# Reading a nanobody interface through its mutations

Our starting design is a nanobody (VHH) modelled against a bacterial SCP orthologue domain-containing protein from Actinomycetota, possibly a single domain of it.

Target: MAARRSIDPAKTRAAVSSLAEWLRDPGRRPEPGRSELGDAVRLTARTLAAVAPGSSVEVRVPPFVAVQCISGPEHRRGNPPNVVETDARTWLLLATGLQTVTDAAATGALQLSGSRAGEIGQWLPLVAIDGG

Starting nanobody: EVQLVESGGGLVQAGGSLRLSCAASGSIANFIVLGWYRQAPGKQRVVVASILSDGTGFYSNSVKGRFTISRDNAKNTVYLQMNSLKPEDTAVYYCWLKSRSGVDYWGQGTQVTVSS

A model of the two together, with the target as the first chain:
């Protein structure tokens, strides 16, 4: 039985768009409910795994999701794994292009481990939420 | 179940262009993502471009700005327009579709050779 999840770009865009005001200005709206936030995070992370499939990089957005992505050699014994770890809001800023990988990493909100972890940036943004 | 046939490969000089086509034997509307992989001699097959059902395209850095992926659901065809070709683009290019159930379908590949 293959993967049971599907990617629906319209559903993904709707889930992220419902959070757009909070993403742009968290003082403007209260933090989203856990269900809304989790849906947006999972849908966007799974979009990355679908458009850039592979096992070279793991993206972790606890507690909601972890996905593997990006073509190339899998982690080998003796090399550090390629891991991206971040919180839900930072992930959604990256997924929408409101923040870059470089800027998020510079603030410490995005933790990159391994020499290839930053490659996720070439596949971002995953969702447009209003012309950019 | 679904068969994929690539065409449009060949030999081209650096700086030139090629357009790859991938004709599917059935509807591509049910696939969650369509794309192109390439495999250079001695290297692993890697994704170079992907496109979602709404037409949104994604590209590896090595081809961004030079390649354009597109789809025509009415013709069940995926395209890769390759401009400003470089010798490092030399590879076998494979059409790839992923179904909603997660099953991958592959074409047999088409050779692209870029002479310097």
């Amino acid at each position: 039985m293959a993967a049971r999840r599907s990617i629906d770009p319209a559903k993904t865009r709707a889930a992220v768009s419902s959070l757009a005001e909070w993403l742009r200005d968290p003082g403007r709206r209260p933090e989203p409910g856990r269900s809304e936030l989790g849906d947006a995070v999972r849908l966007t992370a799974r979009t990355l795994a679908a458009v850039a499939p592979g096992s070279s990089v793991e993206v972790r957005v606890p507690p909601f999701v972890a996905v593997q992505c990006i073509s190339g050699p899998e982690h080998r014994r003796g090399n550090p794994p390629n891991v991206v770890e971040t919180d839900a809001r930072t992930w959604l800023l990256l997924a929408t292009g409101l923040q870059t990988v470089t800027d998020a990493a510079a603030t410490g909100a995005l933790q990159l481990s391994g020499s290839r972890a930053g490659e996720i940036g070439q596949w971002l943004p995953l969702v447009a939420i209003d012309g950019g | 179940e679904v068969q994929l046939v690539e065409s449009g490969g060949g030999l081209v000089q650096a700086g030139g262009s090629l357009r790859l086509s991938c004709a599917a034997s059935g509807s591509i509307a049910n696939f969650i993502v369509l794309g192109w992989y390439r495999q250079a001699p001695g290297k692993q097959r890697v994704v170079v471009a992907s496109i979602l059902s709404d037409g949104t395209g994604f590209y590896s850095n090595s081809v961004k700005g030079r390649f354009t992926i597109s789809r025509d659901n009415a013709k069940n065809t995926v395209y890769l327009q390759m401009n400003s070709l470089k010798p490092e683009d030399t590879a076998v290019y494979y059409c790839w579709l992923k179904s909603r159930s997660g099953v991958d379908y592959w074409g047999q590949g088409t050779q692209v050779t870029v002479s310097s």

All structures and binding effects described here are computed, not measured. Residues are numbered sequentially along each chain rather than by an antibody scheme, and mutations are always in the nanobody.

How does it sit? From CDR2, Ser50, Leu52 and Phe58 gather around target Val51, while Asp54 forms a salt bridge with target Arg13. Ile32 in CDR1 lies against target Ser6 and Ile7, and Trp96 in CDR3 meets target Pro53. The framework reaches target Ser71, Pro73, Gln122 and Trp123. Each mutant is compared with the reference, the best design so far.

## Ser50 to Gly, Phe58 to Asn and Tyr59 to Gly

What happens when three CDR2 side chains shrink together?

Prediction: The mutant is predicted to bind far worse. In the reference, Ser50 hydrogen-bonds to the backbone of target Val51, Phe58 nestles against target Val51, Trp123 and Leu126, and Tyr59 grazes the surface. The mutant cannot be placed reliably. Lost hydrophobic packing may contribute, but no single mutation can be blamed.

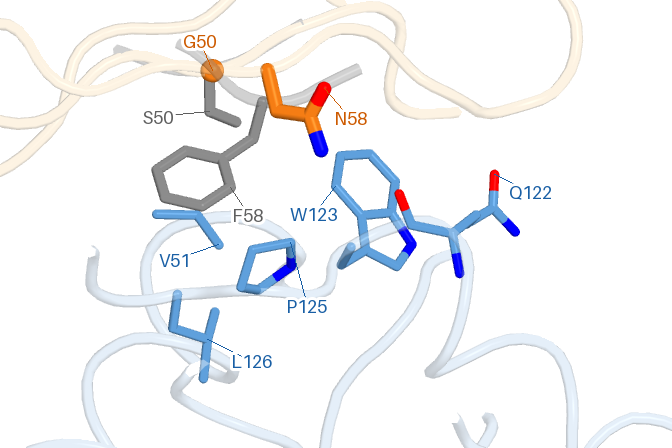
Phe58 to Asn and Ser50 to Gly are laid onto the earlier pose near target Val51, Trp123 and Leu126, with old side chains gray, new ones orange and target residues blue. The close-ups each come from a single predicted structure, whose polar contacts are dashed; a bond that most other predictions lack is treated as absent in the text.

## Leu52 to Ile

Does moving a side-chain branch matter in CDR2?

Prediction: Much worse binding is predicted. Leu52 rests against target Pro9 and Val51, whereas the isoleucine version finds no dependable pose. The two are similarly hydrophobic, so shape probably matters here.

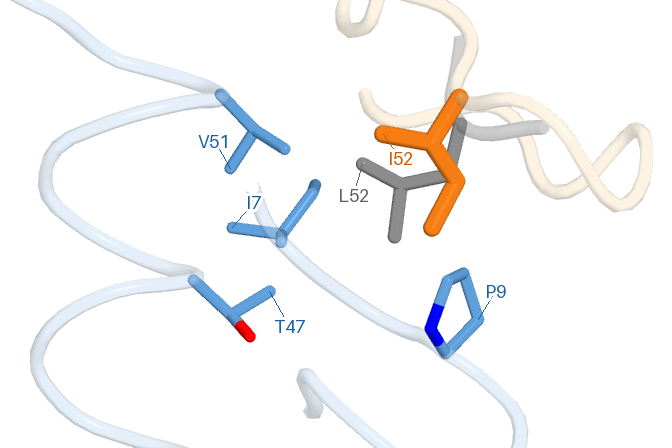
Leu52 to Ile is shown with target Ile7, Pro9, Thr47 and Val51.

## Phe58 to Trp

What does a larger aromatic group do at this CDR2 position?

Prediction: This mutant is predicted to bind far worse, and its placement is uncertain. The patch formed by target Val51, Trp123 and Leu126 may fit a phenyl ring more readily than the bulkier indole.

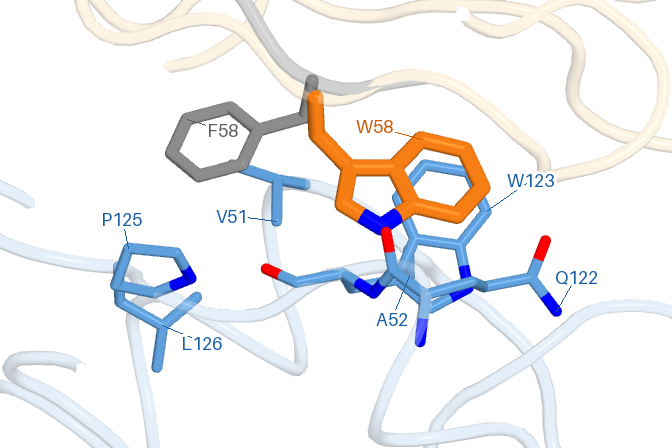
Phe58 to Trp is overlaid on the earlier pose beside target Val51, Trp123 and Leu126.

## Tyr59 to Trp

And tryptophan one position further along?

Prediction: It too is predicted to bind much worse. Tyr59 only brushes target Gln122 and Trp123, yet the mutant has no reliable pose. Such light contacts do not explain the loss.

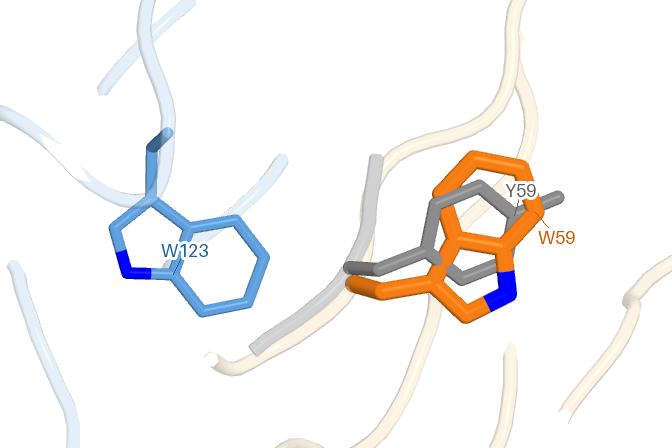
Tyr59 to Trp appears beside target Trp123.

## Thr56 to Ser

What follows from removing a methyl group in CDR2 while keeping the hydroxyl?

Prediction: The mutant is predicted to bind better and becomes the reference. Neither side chain touches the target steadily, and elsewhere Val33 loses its contact with target Val51. The contacts leave this gain unexplained.

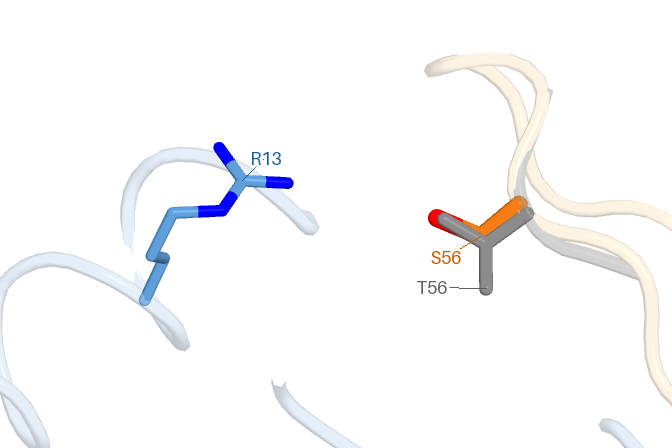
Thr56 to Ser is shown with target Arg13.

## Phe58 to Asp

How does an acid fare in place of this CDR2 ring?

Prediction: Binding is predicted to be far worse, with no trustworthy pose. Aspartate is short and costly to remove from water, which probably makes it a poor partner for target Val51, Trp123 and Leu126.

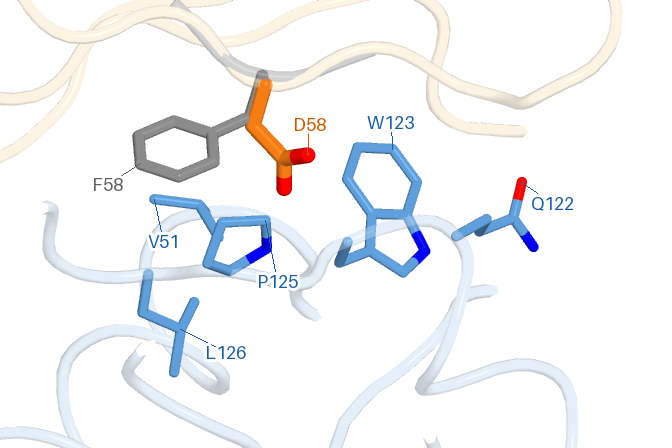
Phe58 to Asp is laid onto the earlier pose near target Val51, Trp123 and Leu126.

## Trp96 to Phe

What about a smaller aromatic group in CDR3?

Prediction: Better binding is predicted, and Phe96 joins Ser56 in the reference. Both rings lie against target Pro53, a common pairing for proline. The contact survives, though that alone does not say why phenylalanine comes out ahead.

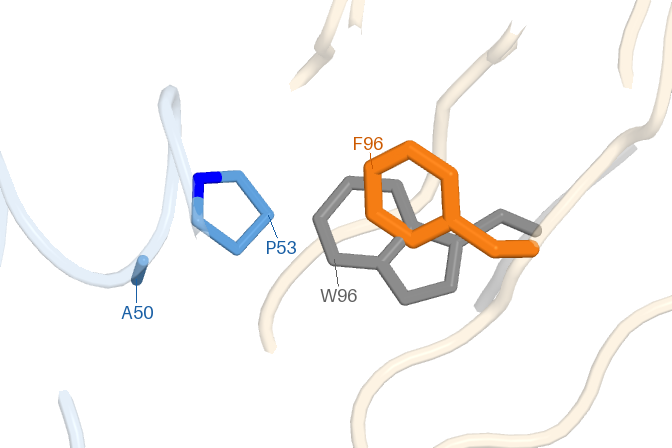
Trp96 to Phe appears with target Ala50 and Pro53.

## Ser101 to Leu

Suppose a small polar residue in CDR3 becomes hydrophobic?

Prediction: The result is predicted to bind far worse. Neither residue holds a steady target contact, but neighbouring Arg100 stops touching target Ser6. Leucine may shift the loop without gaining anything in return.

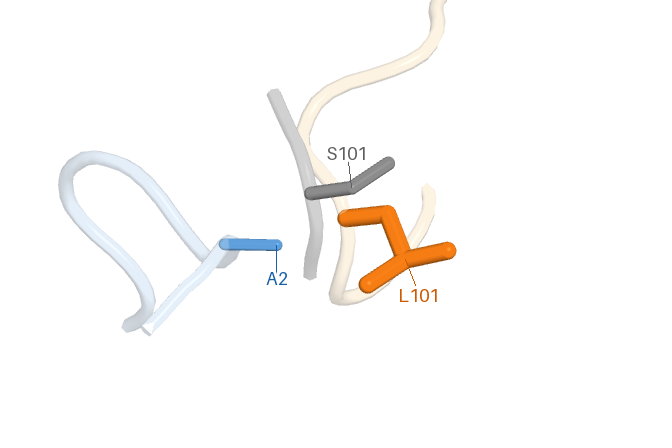
Ser101 to Leu is shown with target Ala2.

## Lys98 to Arg

Does it matter which side chain carries this positive charge in CDR3?

Prediction: With arginine, the nanobody is predicted to bind much worse. Lys98 sits against target Ala50, while Arg98 merely skims target Ala49, Ala50 and Pro53. Val47 also loses target Pro53, and Arg100 loses target Ser6, suggesting that the broader guanidinium group disturbs the surrounding fit.

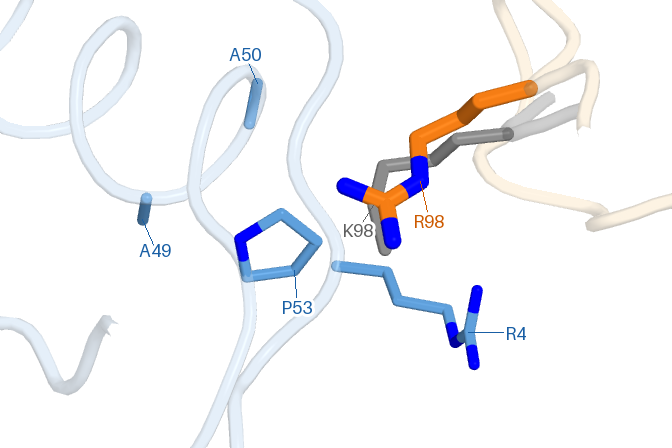
Lys98 to Arg appears with target Arg4, Ala49, Ala50 and Pro53.

## Ile32 to Glu, Phe96 to Tyr and Arg100 to Glu

What comes of putting acids in CDR1 and CDR3 while adding a hydroxyl to the ring at 96?

Prediction: The combination is predicted to bind better, and all three mutations enter the reference. Glu32 keeps isoleucine's contact with target Ile7 and adds a hydrogen bond to its backbone. Tyr96 gives up steady contact with target Pro53, as does Glu100 with target Ser6. The new bond may help, as may negative charge near the target's arginine-bearing N-terminal stretch, but the effects cannot be separated.

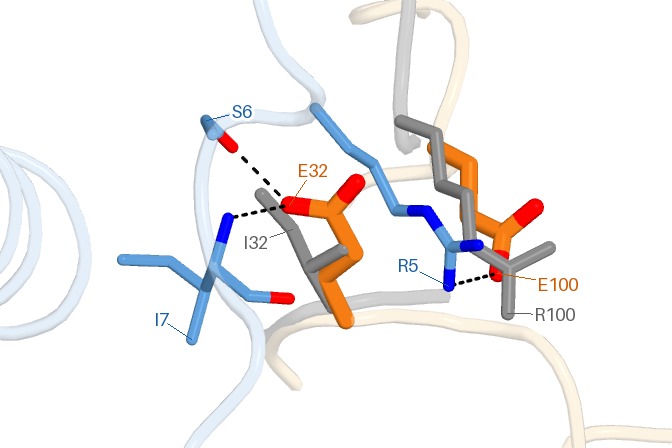
Ile32 to Glu and Arg100 to Glu are shown with target Arg5, Ser6 and Ile7.

## Tyr96 to Trp

What if the original CDR3 ring now returns?

Prediction: This mutant is predicted to bind better and takes over as the reference. Trp96 restores the packing against target Pro53 that tyrosine lacks, a plausible source of the gain. Phenylalanine also makes that contact in the earlier design, but is untested alongside the two glutamates.

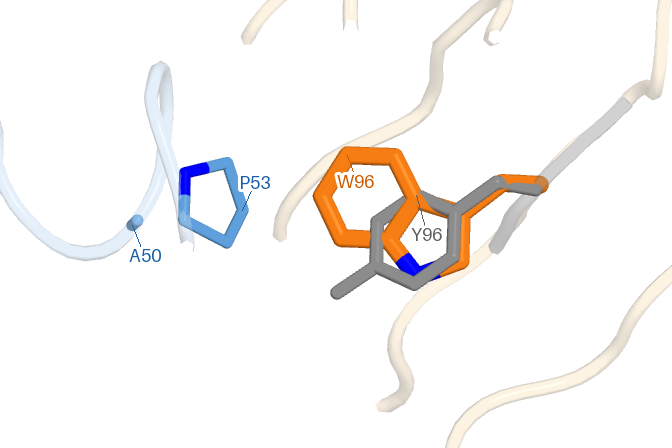
Tyr96 to Trp appears beside target Ala50 and Pro53.

## Lys98 to Gly

What happens if this CDR3 side chain is removed altogether?

Prediction: Far worse binding is predicted. In this reference Lys98 has no lasting target contact, and neither does glycine, so contacts offer no explanation. Since arginine also fares poorly, lysine may support a particular loop shape.

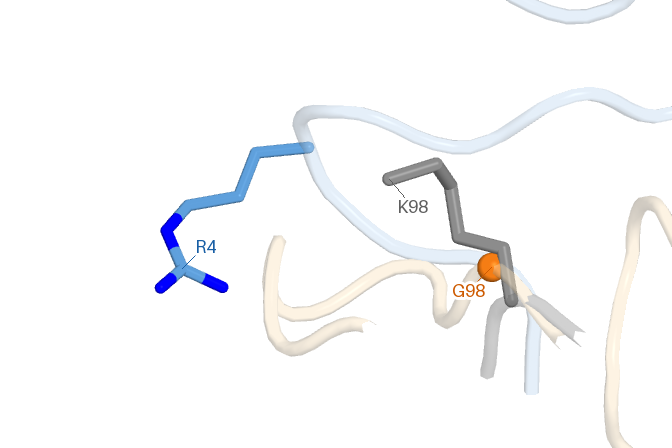
Lys98 to Gly is shown with target Arg4.

## Phe58 to Leu

Can an aliphatic side chain stand in for the CDR2 ring?

Prediction: The leucine mutant is predicted to bind much worse. It still reaches target Val51, Trp123 and Leu126, but the backbone hydrogen bond between Asn61 and target Gln122 disappears. Touching the same residues apparently does not reproduce the fit of a flat ring.

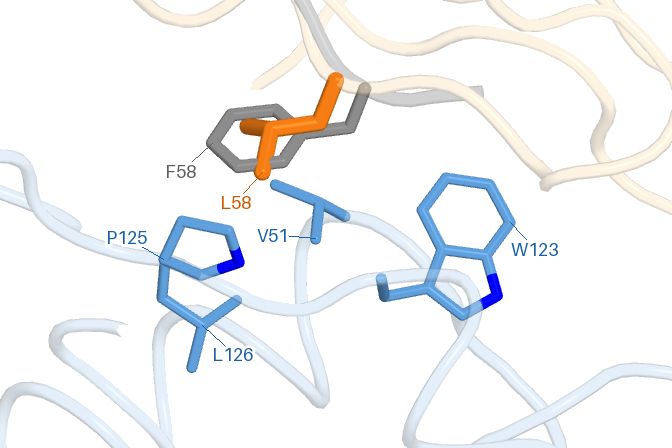
Phe58 to Leu appears among target Val51, Trp123, Pro125 and Leu126.

## Tyr59 to Asn, Trp96 to Arg and Glu100 to Asp

What if rings in CDR2 and CDR3 give way to polar side chains, and a CDR3 acid shortens?

Prediction: Binding is predicted to be far worse. Arg96 only grazes target Pro53, where tryptophan packs against it. Position 59 remains at the fringe of target Gln122 and Trp123, and the faint contact at 100 moves from target Arg4 and Ser6 to Arg5. Losing the ring at 96 is a reasonable suspect, though it is not tested alone.

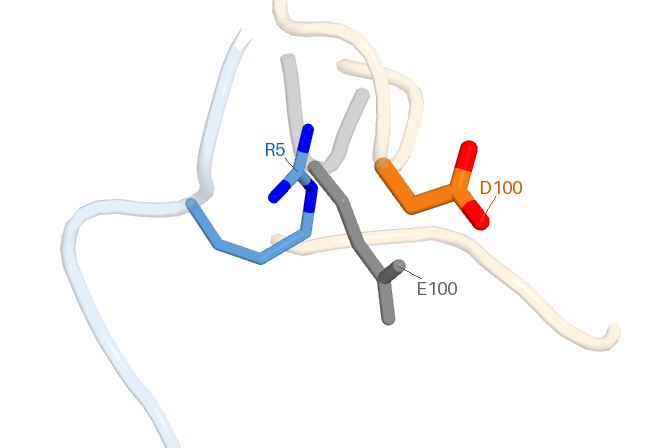
Glu100 to Asp is shown with target Arg5.

## Ser101 to Asp

How does another acid in CDR3 fare?

Prediction: The mutant is predicted to bind about as well, and the reference keeps Ser101. Neither residue engages the target steadily. Given the leucine result, this position may prefer small polar side chains.

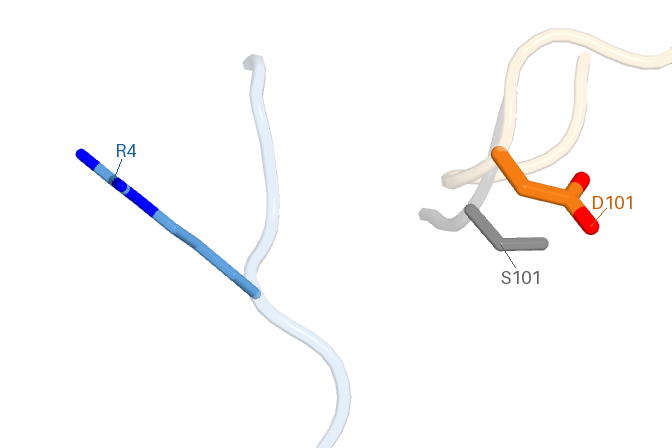
Ser101 to Asp appears with target Arg4.

## Glu32 to Tyr, Tyr59 to Asn and Gly102 to Tyr

Suppose CDR1 and CDR3 each gain a tyrosine while CDR2 loses one?

Prediction: This combination is predicted to bind much worse. Tyr32 still touches target Ile7 but loses the backbone hydrogen bond and the contact with target Ser6. Asn59, like tyrosine, hardly reaches the target. Tyr102, unlike glycine, lies against target Arg5 and hydrogen-bonds to its backbone. Those additions seem unable to offset the other changes, though no one mutation is isolated.

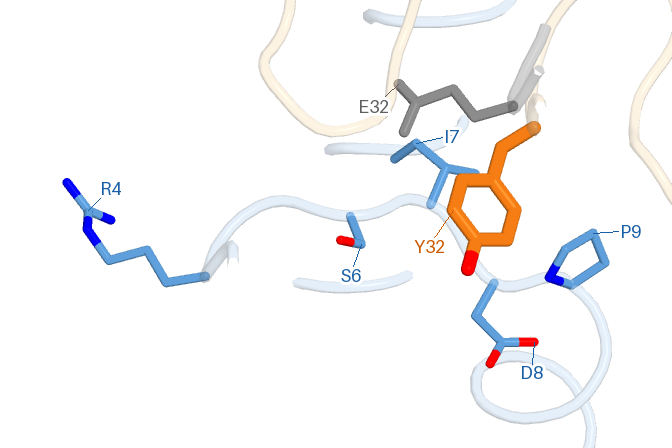
Glu32 to Tyr is shown with target Arg4, Ser6, Ile7, Asp8 and Pro9.

## Phe58 to Met

What does a flexible hydrophobic chain do at this CDR2 position?

Prediction: Methionine is predicted to make binding far worse. It keeps the contacts with target Val51, Trp123 and Leu126, so the difference probably lies in how well a rigid phenyl ring fills that patch.

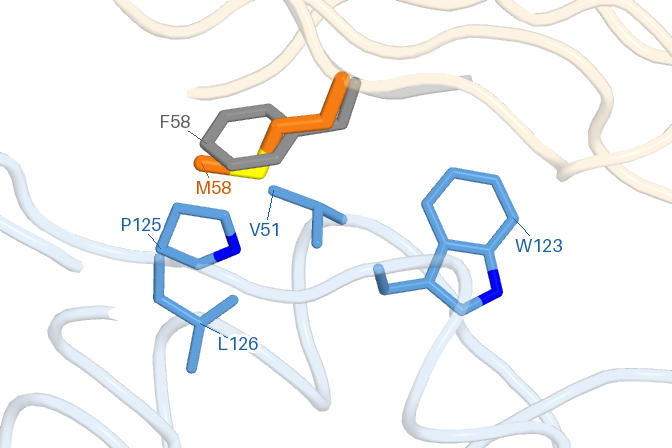
Phe58 to Met appears among target Val51, Trp123, Pro125 and Leu126.

## What does this target want from a binder?

The best design carries Ile32 to Glu, Thr56 to Ser and Arg100 to Glu. It is predicted to bind far better than the start, with a confidently modelled interface.

Final nanobody: EVQLVESGGGLVQAGGSLRLSCAASGSIANFEVLGWYRQAPGKQRVVVASILSDGSGFYSNSVKGRFTISRDNAKNTVYLQMNSLKPEDTAVYYCWLKSESGVDYWGQGTQVTVSS

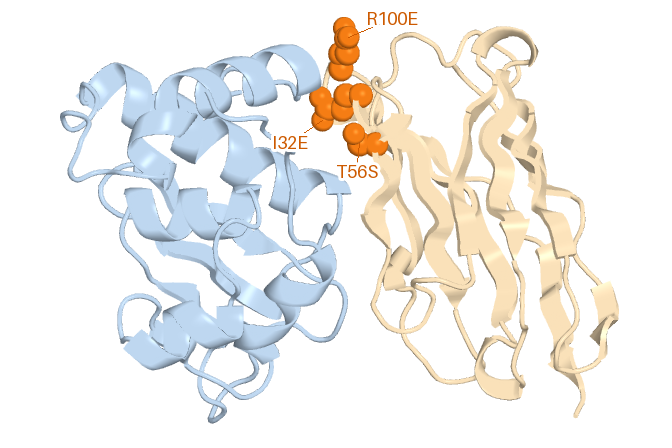
The whole final complex has the target in pale blue, the nanobody in pale orange and the side chains that differ from the start as orange spheres.

The predictions favor a closely fitted hydrophobic centre: Phe58 against target Val51, Trp123 and Leu126, and Leu52 against target Ile7, Pro9 and Val51. They also favor tryptophan or phenylalanine at 96, resting on target Pro53.

Around that centre, the best design retains hydrogen bonds from Ser50 to target Val51 and from Asn61 and Lys64 to target Gln122, plus the salt bridge from Asp54 to target Arg13, although none is tested alone. Glu32, bonded to the backbone of target Ile7, is favored in combination with Glu100, and Ser56 is favored for reasons the contacts do not reveal.

The predictions argue against replacing Phe58, Leu52, Tyr59 or Lys98, even with similar residues, and against leucine at 101. A position with little direct contact is not necessarily free to change.